The binder covered a patch of strands and loops on the Pseudomonas pilus assembly protein PilZ: a loop bearing a proline and a phenylalanine, neighbouring strands with hydrophobic and arginine side chains, and the acidic C-terminus.

Target sequence: MSATSVNSPAQLDYGLDTPTGRITRSAECRIGLEQVENDPFCFAIRVPAPLPEDLEQARTLVLRVEGRRLQGTVRHSERLEDDSLRLVVEPD

Starting antibody Fv: VH: QVQLQESGPGLVKPSETLSLTCTVSGFDDFNSNWHWVRQAPGKGLEWLGVIFVFGQILYNTPFTSRLTISVDTSKNQFSLKLSSVTAADTAVYYCARLKRRRFDHWGQGTLVTVSS VL: EIVLTQSPDFQSVTPKEKVTITCRASQSADEGVHWYQQKPDQSPKLLIKHASELDSGIPSRFSGSGSGTDFTLTINSLEAEDAATYYCQQLMNSTFTFGQGTKLEIK

This is the structural model for those sequences.
Amino acid sequence: MSATSVNSPAQLDYGLDTPTGRITRSAECRIGLEQVENDPFCFAIRVPAPLPEDLEQARTLVLRVEGRRLQGTVRHSERLEDDSLRLVVEPD
Amino acid sequence: QVQLQESGPGLVKPSETLSLTCTVSGFDDFNSNWHWVRQAPGKGLEWLGVIFVFGQILYNTPFTSRLTISVDTSKNQFSLKLSSVTAADTAVYYCARLKRRRFDHWGQGTLVTVSS
Amino acid sequence: EIVLTQSPDFQSVTPKEKVTITCRASQSADEGVHWYQQKPDQSPKLLIKHASELDSGIPSRFSGSGSGTDFTLTINSLEAEDAATYYCQQLMNSTFTFGQGTKLEIK
């Protein structure tokens, strides 16, 4: 039960919509795990560039990090000034 | 299947501290929000507080000065301490799981009576 | 302060009767309210989520409706086992609030 982390190996499985239906992609990368200010129901991940393919379009996420499996809905994504991506996820 | 079980003393003297533990078992992940809710005899449900999935703790406003929630992840337990109790704190105390912003599993409840 | 006010506090009902319970929120509920059933000497049980969605395994005689500040729970053909206390619940500003409860008894 970790509050934050700044550089942890992770496996991401993320779903996104295409014209022909929902698809799932997988990636391994290092991430930062963050609390969301003023919304304790959500967590955020920071993914440094170069980003996994189509991650910015993710609507759902299964995250495996630090021995934990977190699954949820992507509520918000934001490309940051250093080209990293911040995803705010509400757990299922 | 997740299971929740409250335990602790059923009788507490006024001005002392009420202390309860919820033991969580049967779950396949630890990604839930864990709550304490109480119900005075013949009355409605009253939310006390939560420990969120990432360890943040939040208390219902009337209880912020008297209530402490803590967690022991090595034992899959979370606990409640309510200080300076009075007869008004007599209630059945439930622990409950919140998932998708709803209480979907509850312990069976434990009655705590505050009496001299 | 967030308050949920239910009506009625108590109702004596007959089997097969249609029963309606209301819940009024002091502030608008973006997710709607959730409804719980608590039978005597039992823990609460989730019935309806997001104002109108039945939880898995809940009989279709239960339904919910409403938005904003006004919500209803309906039992369309009451059965004897539906004698219980019903609560609405709202989450607002990270605060969980329950209504005061509506007790249904069979008579």

Residues are numbered sequentially along each chain. Binder residues are marked heavy or light, and all others belong to the target. At the start, heavy Phe52, Leu98 and Arg101 and light Leu91 and Phe96 surrounded target Phe41. Heavy Phe54 lay against Leu33, Phe43 and Leu70, heavy Asn31 hydrogen-bonded to Arg68 and the Arg69 backbone, and CDR-H3 met Glu90 and Asp92.

All structures and binding changes here were computed, not measured. Each mutant was built on, and compared with, the best design so far, called the reference.

## Heavy V53I and L98Q

The mutant with heavy V53I and L98Q was predicted to bind more avidly than the starting design. In CDR-H2, isoleucine lost valine's backbone hydrogen bond to Arg68 and only grazed Arg68, Leu70 and Pro91. In CDR-H3, glutamine touched Phe41 more lightly than leucine had. Heavy Arg101 left Phe41, but heavy Leu58 settled against it and heavy Gln56 against Pro40, so the gain may have come from repacking nearby. Both replacements were kept.

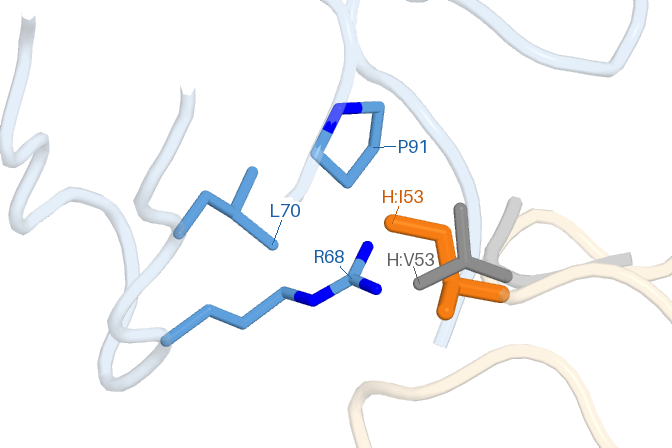
Heavy V53I, with the old side chain gray, the new one orange, and target Arg68, Leu70 and Pro91 blue. In every panel, a dashed line is a polar contact in that particular model; the discussion ignores those that don't recur across predictions.

## Heavy R101K and light S94G

With heavy R101K and light S94G in place, modelled binding was worse than the reference's. Arginine's salt bridge with Glu90 dwindled to a faint lysine contact, and glycine in CDR-L3 lost serine's slight touch on Phe41. Arginine's longer reach may have mattered, though neither replacement was tested alone.

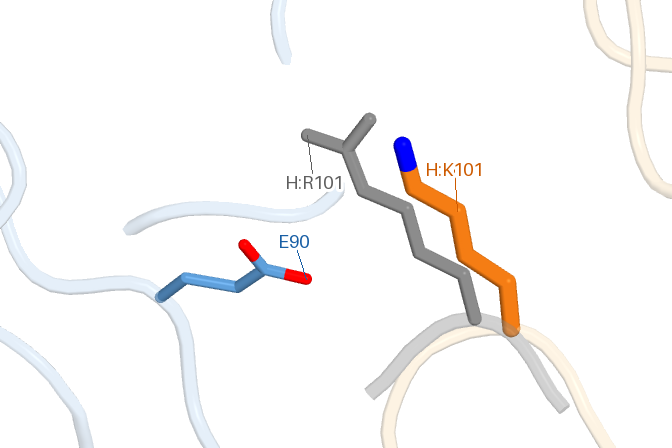
Heavy R101K beside target Glu90.

## Heavy F54S and R100K

Once heavy F54S and R100K were made, the antibody was expected to bind far worse. The phenylalanine had rested on Ala3, Leu33 and Phe43, and the arginine had formed a salt bridge with Asp92. The mutant could not be placed reliably on the target, leaving no new contacts to inspect. A small, polar serine plausibly suited that hydrophobic patch poorly.

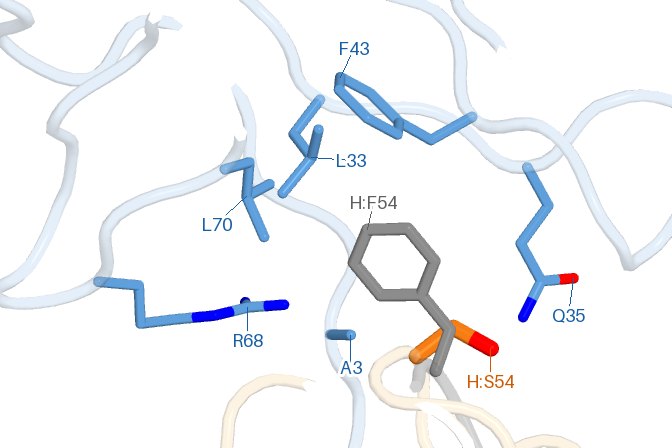
Heavy F54S with target Ala3, Leu33, Phe43 and Leu70.

## Heavy N31D and light S94N

According to the prediction, the mutant with heavy N31D and light S94N bound better than the reference. In CDR-H1, aspartate stayed against Leu70 and exchanged asparagine's hydrogen bond to Arg68 for a backbone pairing with Arg69, while heavy Phe30 gained contact with Arg69, Leu70 and Gln71. Light Asn94 leaned on Pro40 and Phe41, where serine had only brushed Phe41. Closer packing at either site could have helped, and both replacements were carried forward.

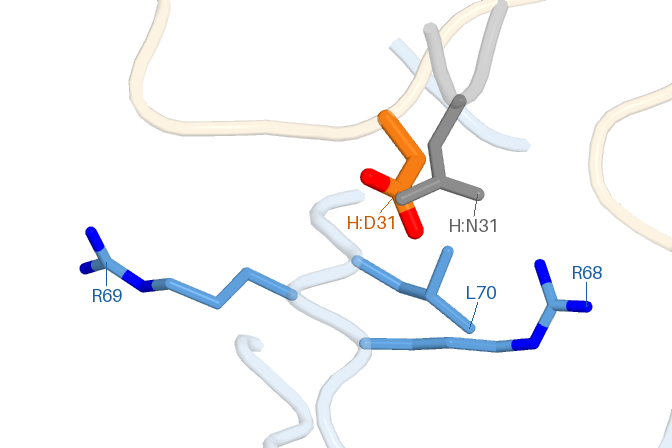
Heavy N31D alongside target Arg68, Arg69 and Leu70.

## Heavy D29A and light L91I

Against the reference, the mutant with heavy D29A and light L91I lost heavily on predicted affinity. Alanine gave up aspartate's backbone hydrogen bond to Arg69, and heavy Phe30 traded its packing for a backbone hydrogen bond to Arg68. Light Ile91 met Phe41 as leucine had. These contacts did not clearly explain so large a loss.

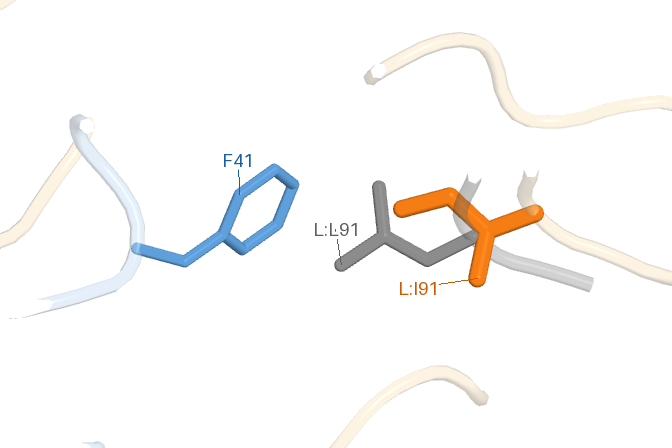
Light L91I beside target Phe41.

## Heavy D29E, L58I and R100G with light F96I

The mutant combining heavy D29E, L58I and R100G with light F96I was predicted to bind far less avidly. Glutamate found a salt bridge with Arg64, but glycine forfeited the one with Asp92. Target Phe41 also lost two partners, as heavy Ile58 shifted to Pro40 and light Ile96 made no lasting contact. Together, these losses probably outweighed the new charge pair.

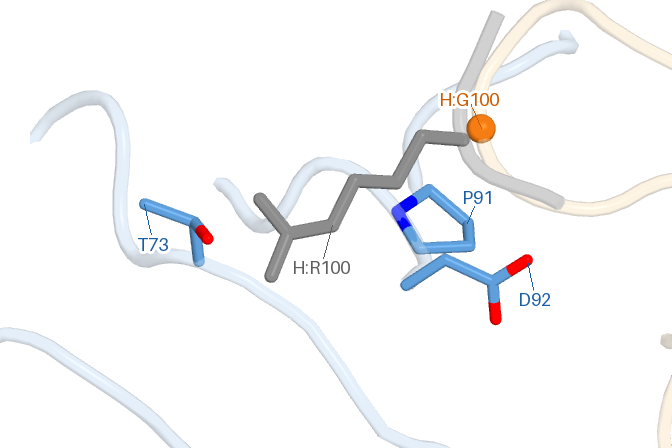
Heavy R100G near target Thr73, Pro91 and Asp92.

## Heavy D29E, N33H, K99D and R100G

With heavy D29E, N33H, K99D and R100G in place, computed binding was far worse. Glutamate again reached Arg64, and histidine met Phe41 more fully than asparagine had. However, heavy Asp99 lost lysine's contact with Asp92, and glycine again removed the salt bridge there. Taking away two positive charges and adding a negative one likely made CDR-H3 a poor match for the acidic C-terminus.

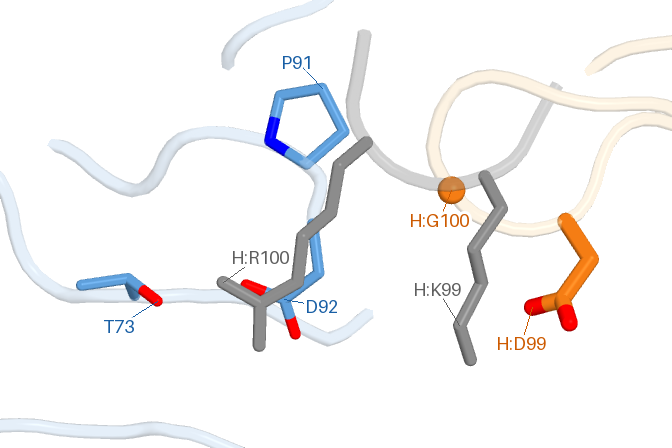
Heavy R100G and K99D near target Thr73, Pro91 and Asp92.

## Heavy F30L and R100K

Given heavy F30L and R100K, the antibody was expected to bind far worse. Phenylalanine had lain across Val62, Arg69, Leu70 and Gln71, whereas leucine found no stable partner, and heavy Asp31 lost its backbone pairing with Arg69. Lysine preserved the Asp92 salt bridge, so in this background the contacts suggested a loosened CDR-H1.

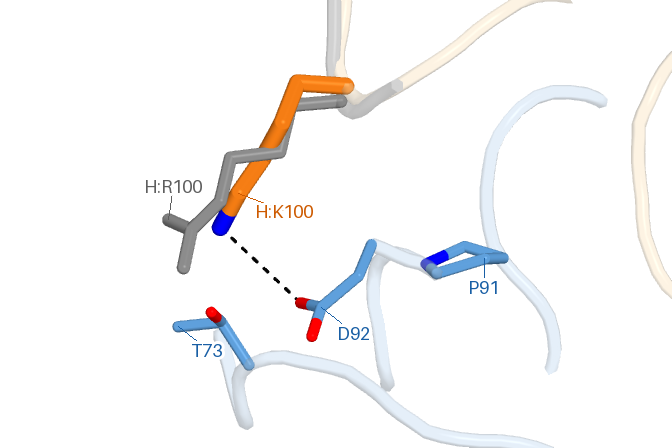
Heavy R100K with target Thr73, Pro91 and Asp92.

## Heavy K99N and R100K

According to the prediction, the mutant with heavy K99N and R100K bound far worse than the reference. Yet asparagine still touched Asp92, and the new lysine kept the salt bridge and added a hydrogen bond to Thr73. The contacts did not account for the result.

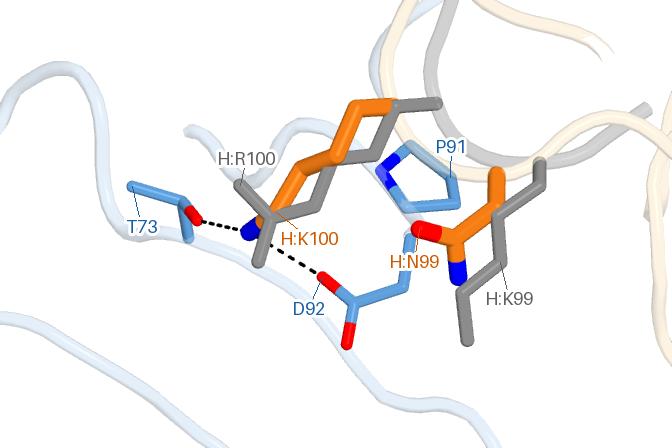
Heavy R100K and K99N with target Thr73, Pro91 and Asp92.

## Heavy D29V, F52L, F54L and R100K

Against the reference, the mutant with heavy D29V, F52L, F54L and R100K won on predicted affinity. Heavy Leu52 retained Pro40 and Phe41. Heavy Leu54 retained Leu33 and Phe43, exchanging Met1, Arg68 and Leu70 for Ala3 and Gln35. Leucine apparently supplied enough hydrophobic surface at both sites.

Heavy Lys100 held the Asp92 salt bridge and added Thr73 and Glu90, despite sitting near the positive Arg75. Valine lost aspartate's bond to Arg69, and heavy Phe30 moved to Met1 and Arg68. All four replacements entered the reference, including one that had appeared in three losing mutants.

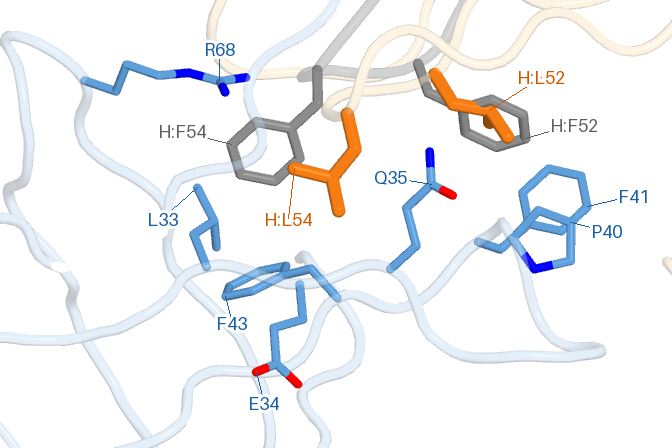
Heavy F54L and F52L among target Leu33, Gln35, Pro40, Phe41 and Phe43.

## Heavy F30L and K99N

The mutant with heavy F30L and K99N was predicted to bind more avidly than the reference. Leucine shed phenylalanine's packing against Met1 and Arg68 but kept the backbone hydrogen bond to Arg68. Asparagine stayed on Asp92, while heavy Lys100 gained a backbone pairing with Pro91 and moved clear of Arg75.

Both replacements had featured in large losses, and both were now kept. Background probably mattered: heavy Phe30 had already left its earlier packing site, so there may have been less to lose.

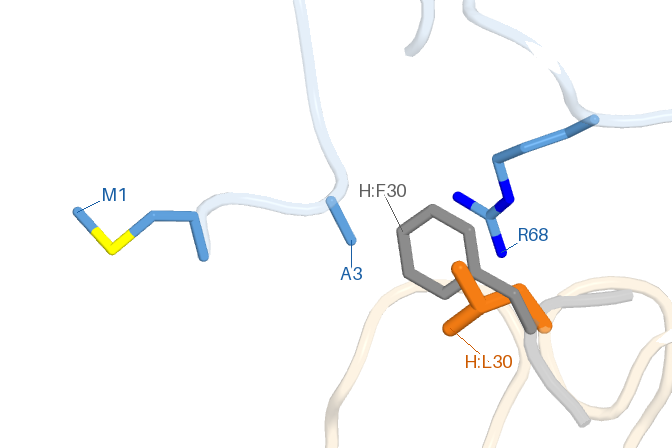
Heavy F30L near target Met1, Ala3 and Arg68.

## Heavy L54W and K100M

With heavy L54W and K100M in place, the target was predicted to be engaged far worse. Tryptophan lost leucine's contacts with Leu33, Gln35 and Phe43 and merely skimmed the surface, perhaps being too bulky. Methionine still touched Glu90 but lost the bonds to Thr73, Pro91 and Asp92, suggesting that lysine's shape without its charge was insufficient.

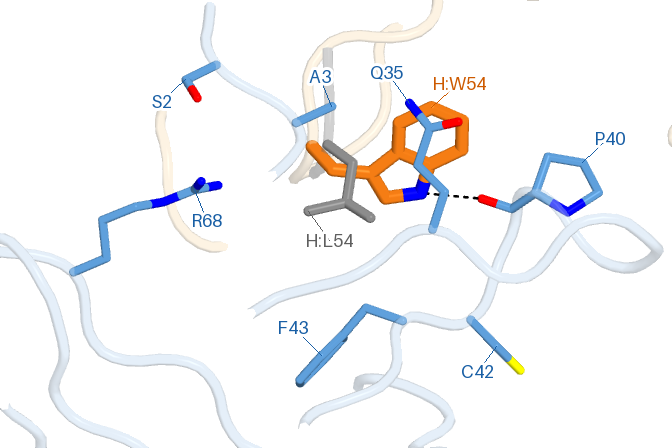
Heavy L54W with target Ala3, Gln35, Pro40, Cys42 and Phe43.

## Heavy D31F and L52N

Once heavy D31F and L52N were made, the antibody was expected to bind worse. Phenylalanine stayed against Arg68 and Arg69 but lost Leu70 and the hydrogen bond to the Arg69 backbone. Asparagine bonded to the Pro40 backbone in place of leucine's packing against Pro40 and Phe41. New hydrogen bonds, including others to Ala3 and Gln35, seemingly did not compensate.

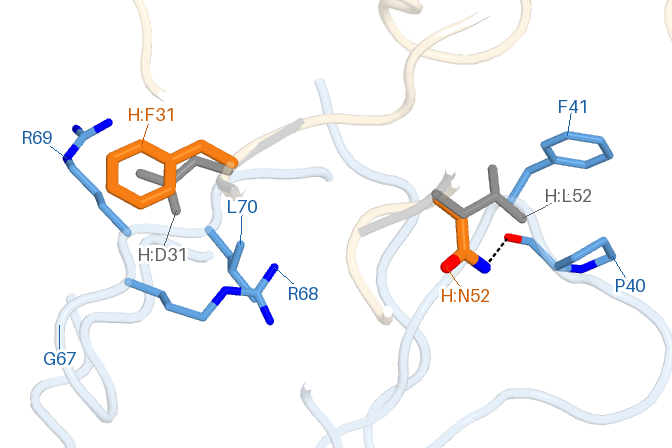
Heavy D31F and L52N with target Pro40, Phe41, Arg68, Arg69 and Leu70.

## Heavy Q98Y and light N94F

Against the reference, the mutant with heavy Q98Y and light N94F lost by a wide margin on predicted affinity. Tyrosine met Phe41 as glutamine had, but light Phe94 lay on Asn38 and Pro40 instead of Pro40 and Phe41. Heavy Leu58 also left Phe41, and heavy Lys100 lost its Thr73 bond. Two added rings may have crowded the pocket around Phe41.

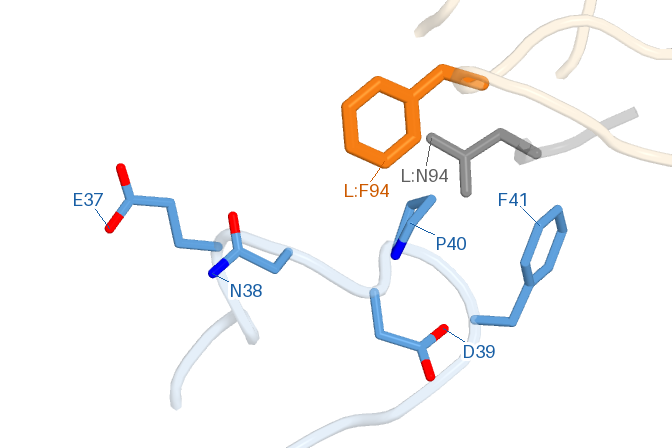
Light N94F beside the target segment from Glu37 to Phe41.

## Heavy N33M, L52D and N99F with light F96L

The mutant combining heavy N33M, L52D and N99F with light F96L was predicted to bind far less avidly. Methionine firmed up asparagine's faint contacts with Phe41 and Pro91, and heavy Phe99 stayed on Asp92. However, heavy Asp52 and light Leu96 both lost Phe41, and heavy Asp31 lost much of its hold on the strand. A charge beside Phe41 and thinner packing around it were plausible costs.

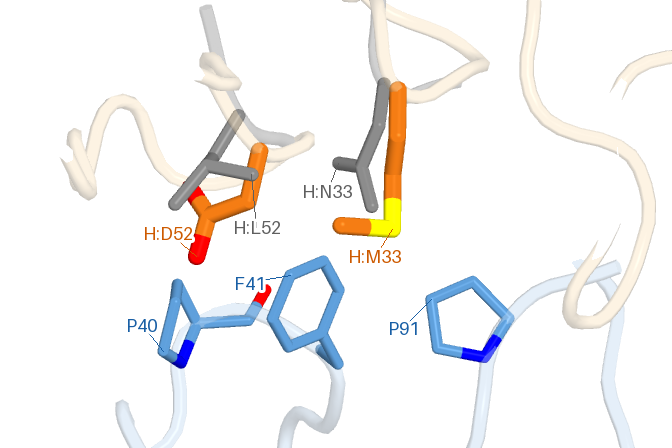
Heavy N33M and L52D around target Pro40, Phe41 and Pro91.

## The resulting design

The best design was the reference established by heavy F30L and K99N. It carried heavy D29V, F30L, N31D, F52L, V53I, F54L, L98Q, K99N and R100K with light S94N. Its interface was modelled with confidence, and it was predicted to bind far better than the start.

Final sequence: VH: QVQLQESGPGLVKPSETLSLTCTVSGFDVLDSNWHWVRQAPGKGLEWLGVILILGQILYNTPFTSRLTISVDTSKNQFSLKLSSVTAADTAVYYCARQNKRRFDHWGQGTLVTVSS VL: EIVLTQSPDFQSVTPKEKVTITCRASQSADEGVHWYQQKPDQSPKLLIKHASELDSGIPSRFSGSGSGTDFTLTINSLEAEDAATYYCQQLMNNTFTFGQGTKLEIK

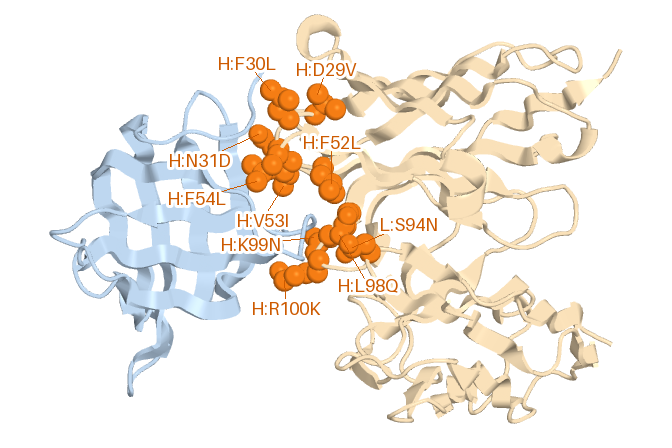
The final complex, with the target pale blue, the binder pale orange and the replaced side chains as orange spheres.

The predictions favored a snug, largely hydrophobic pocket for target Pro40 and Phe41, built from heavy Val50, Leu52 and Leu58 and light Leu91 and Phe96, together with the neutral amides of heavy Gln98 and light Asn94. They favored a moderately sized hydrophobic residue at heavy 54 against Leu33 and Phe43, and backbone-mediated hydrogen bonds linking heavy Leu30, Asp31 and Ile53 to target Arg68 and Arg69. The acidic C-terminus was best met by positive charges, with heavy Lys100 on Asp92 and heavy Arg101 on Glu90.

Because replacements always came in groups, the choices to avoid remained inferences: polar residues at heavy 52, serine or tryptophan at heavy 54, uncharged residues at heavy 100, lysine at heavy 101, an acid at heavy 99, added rings at heavy 31, heavy 98 or light 94, and removal of the ring at light 96.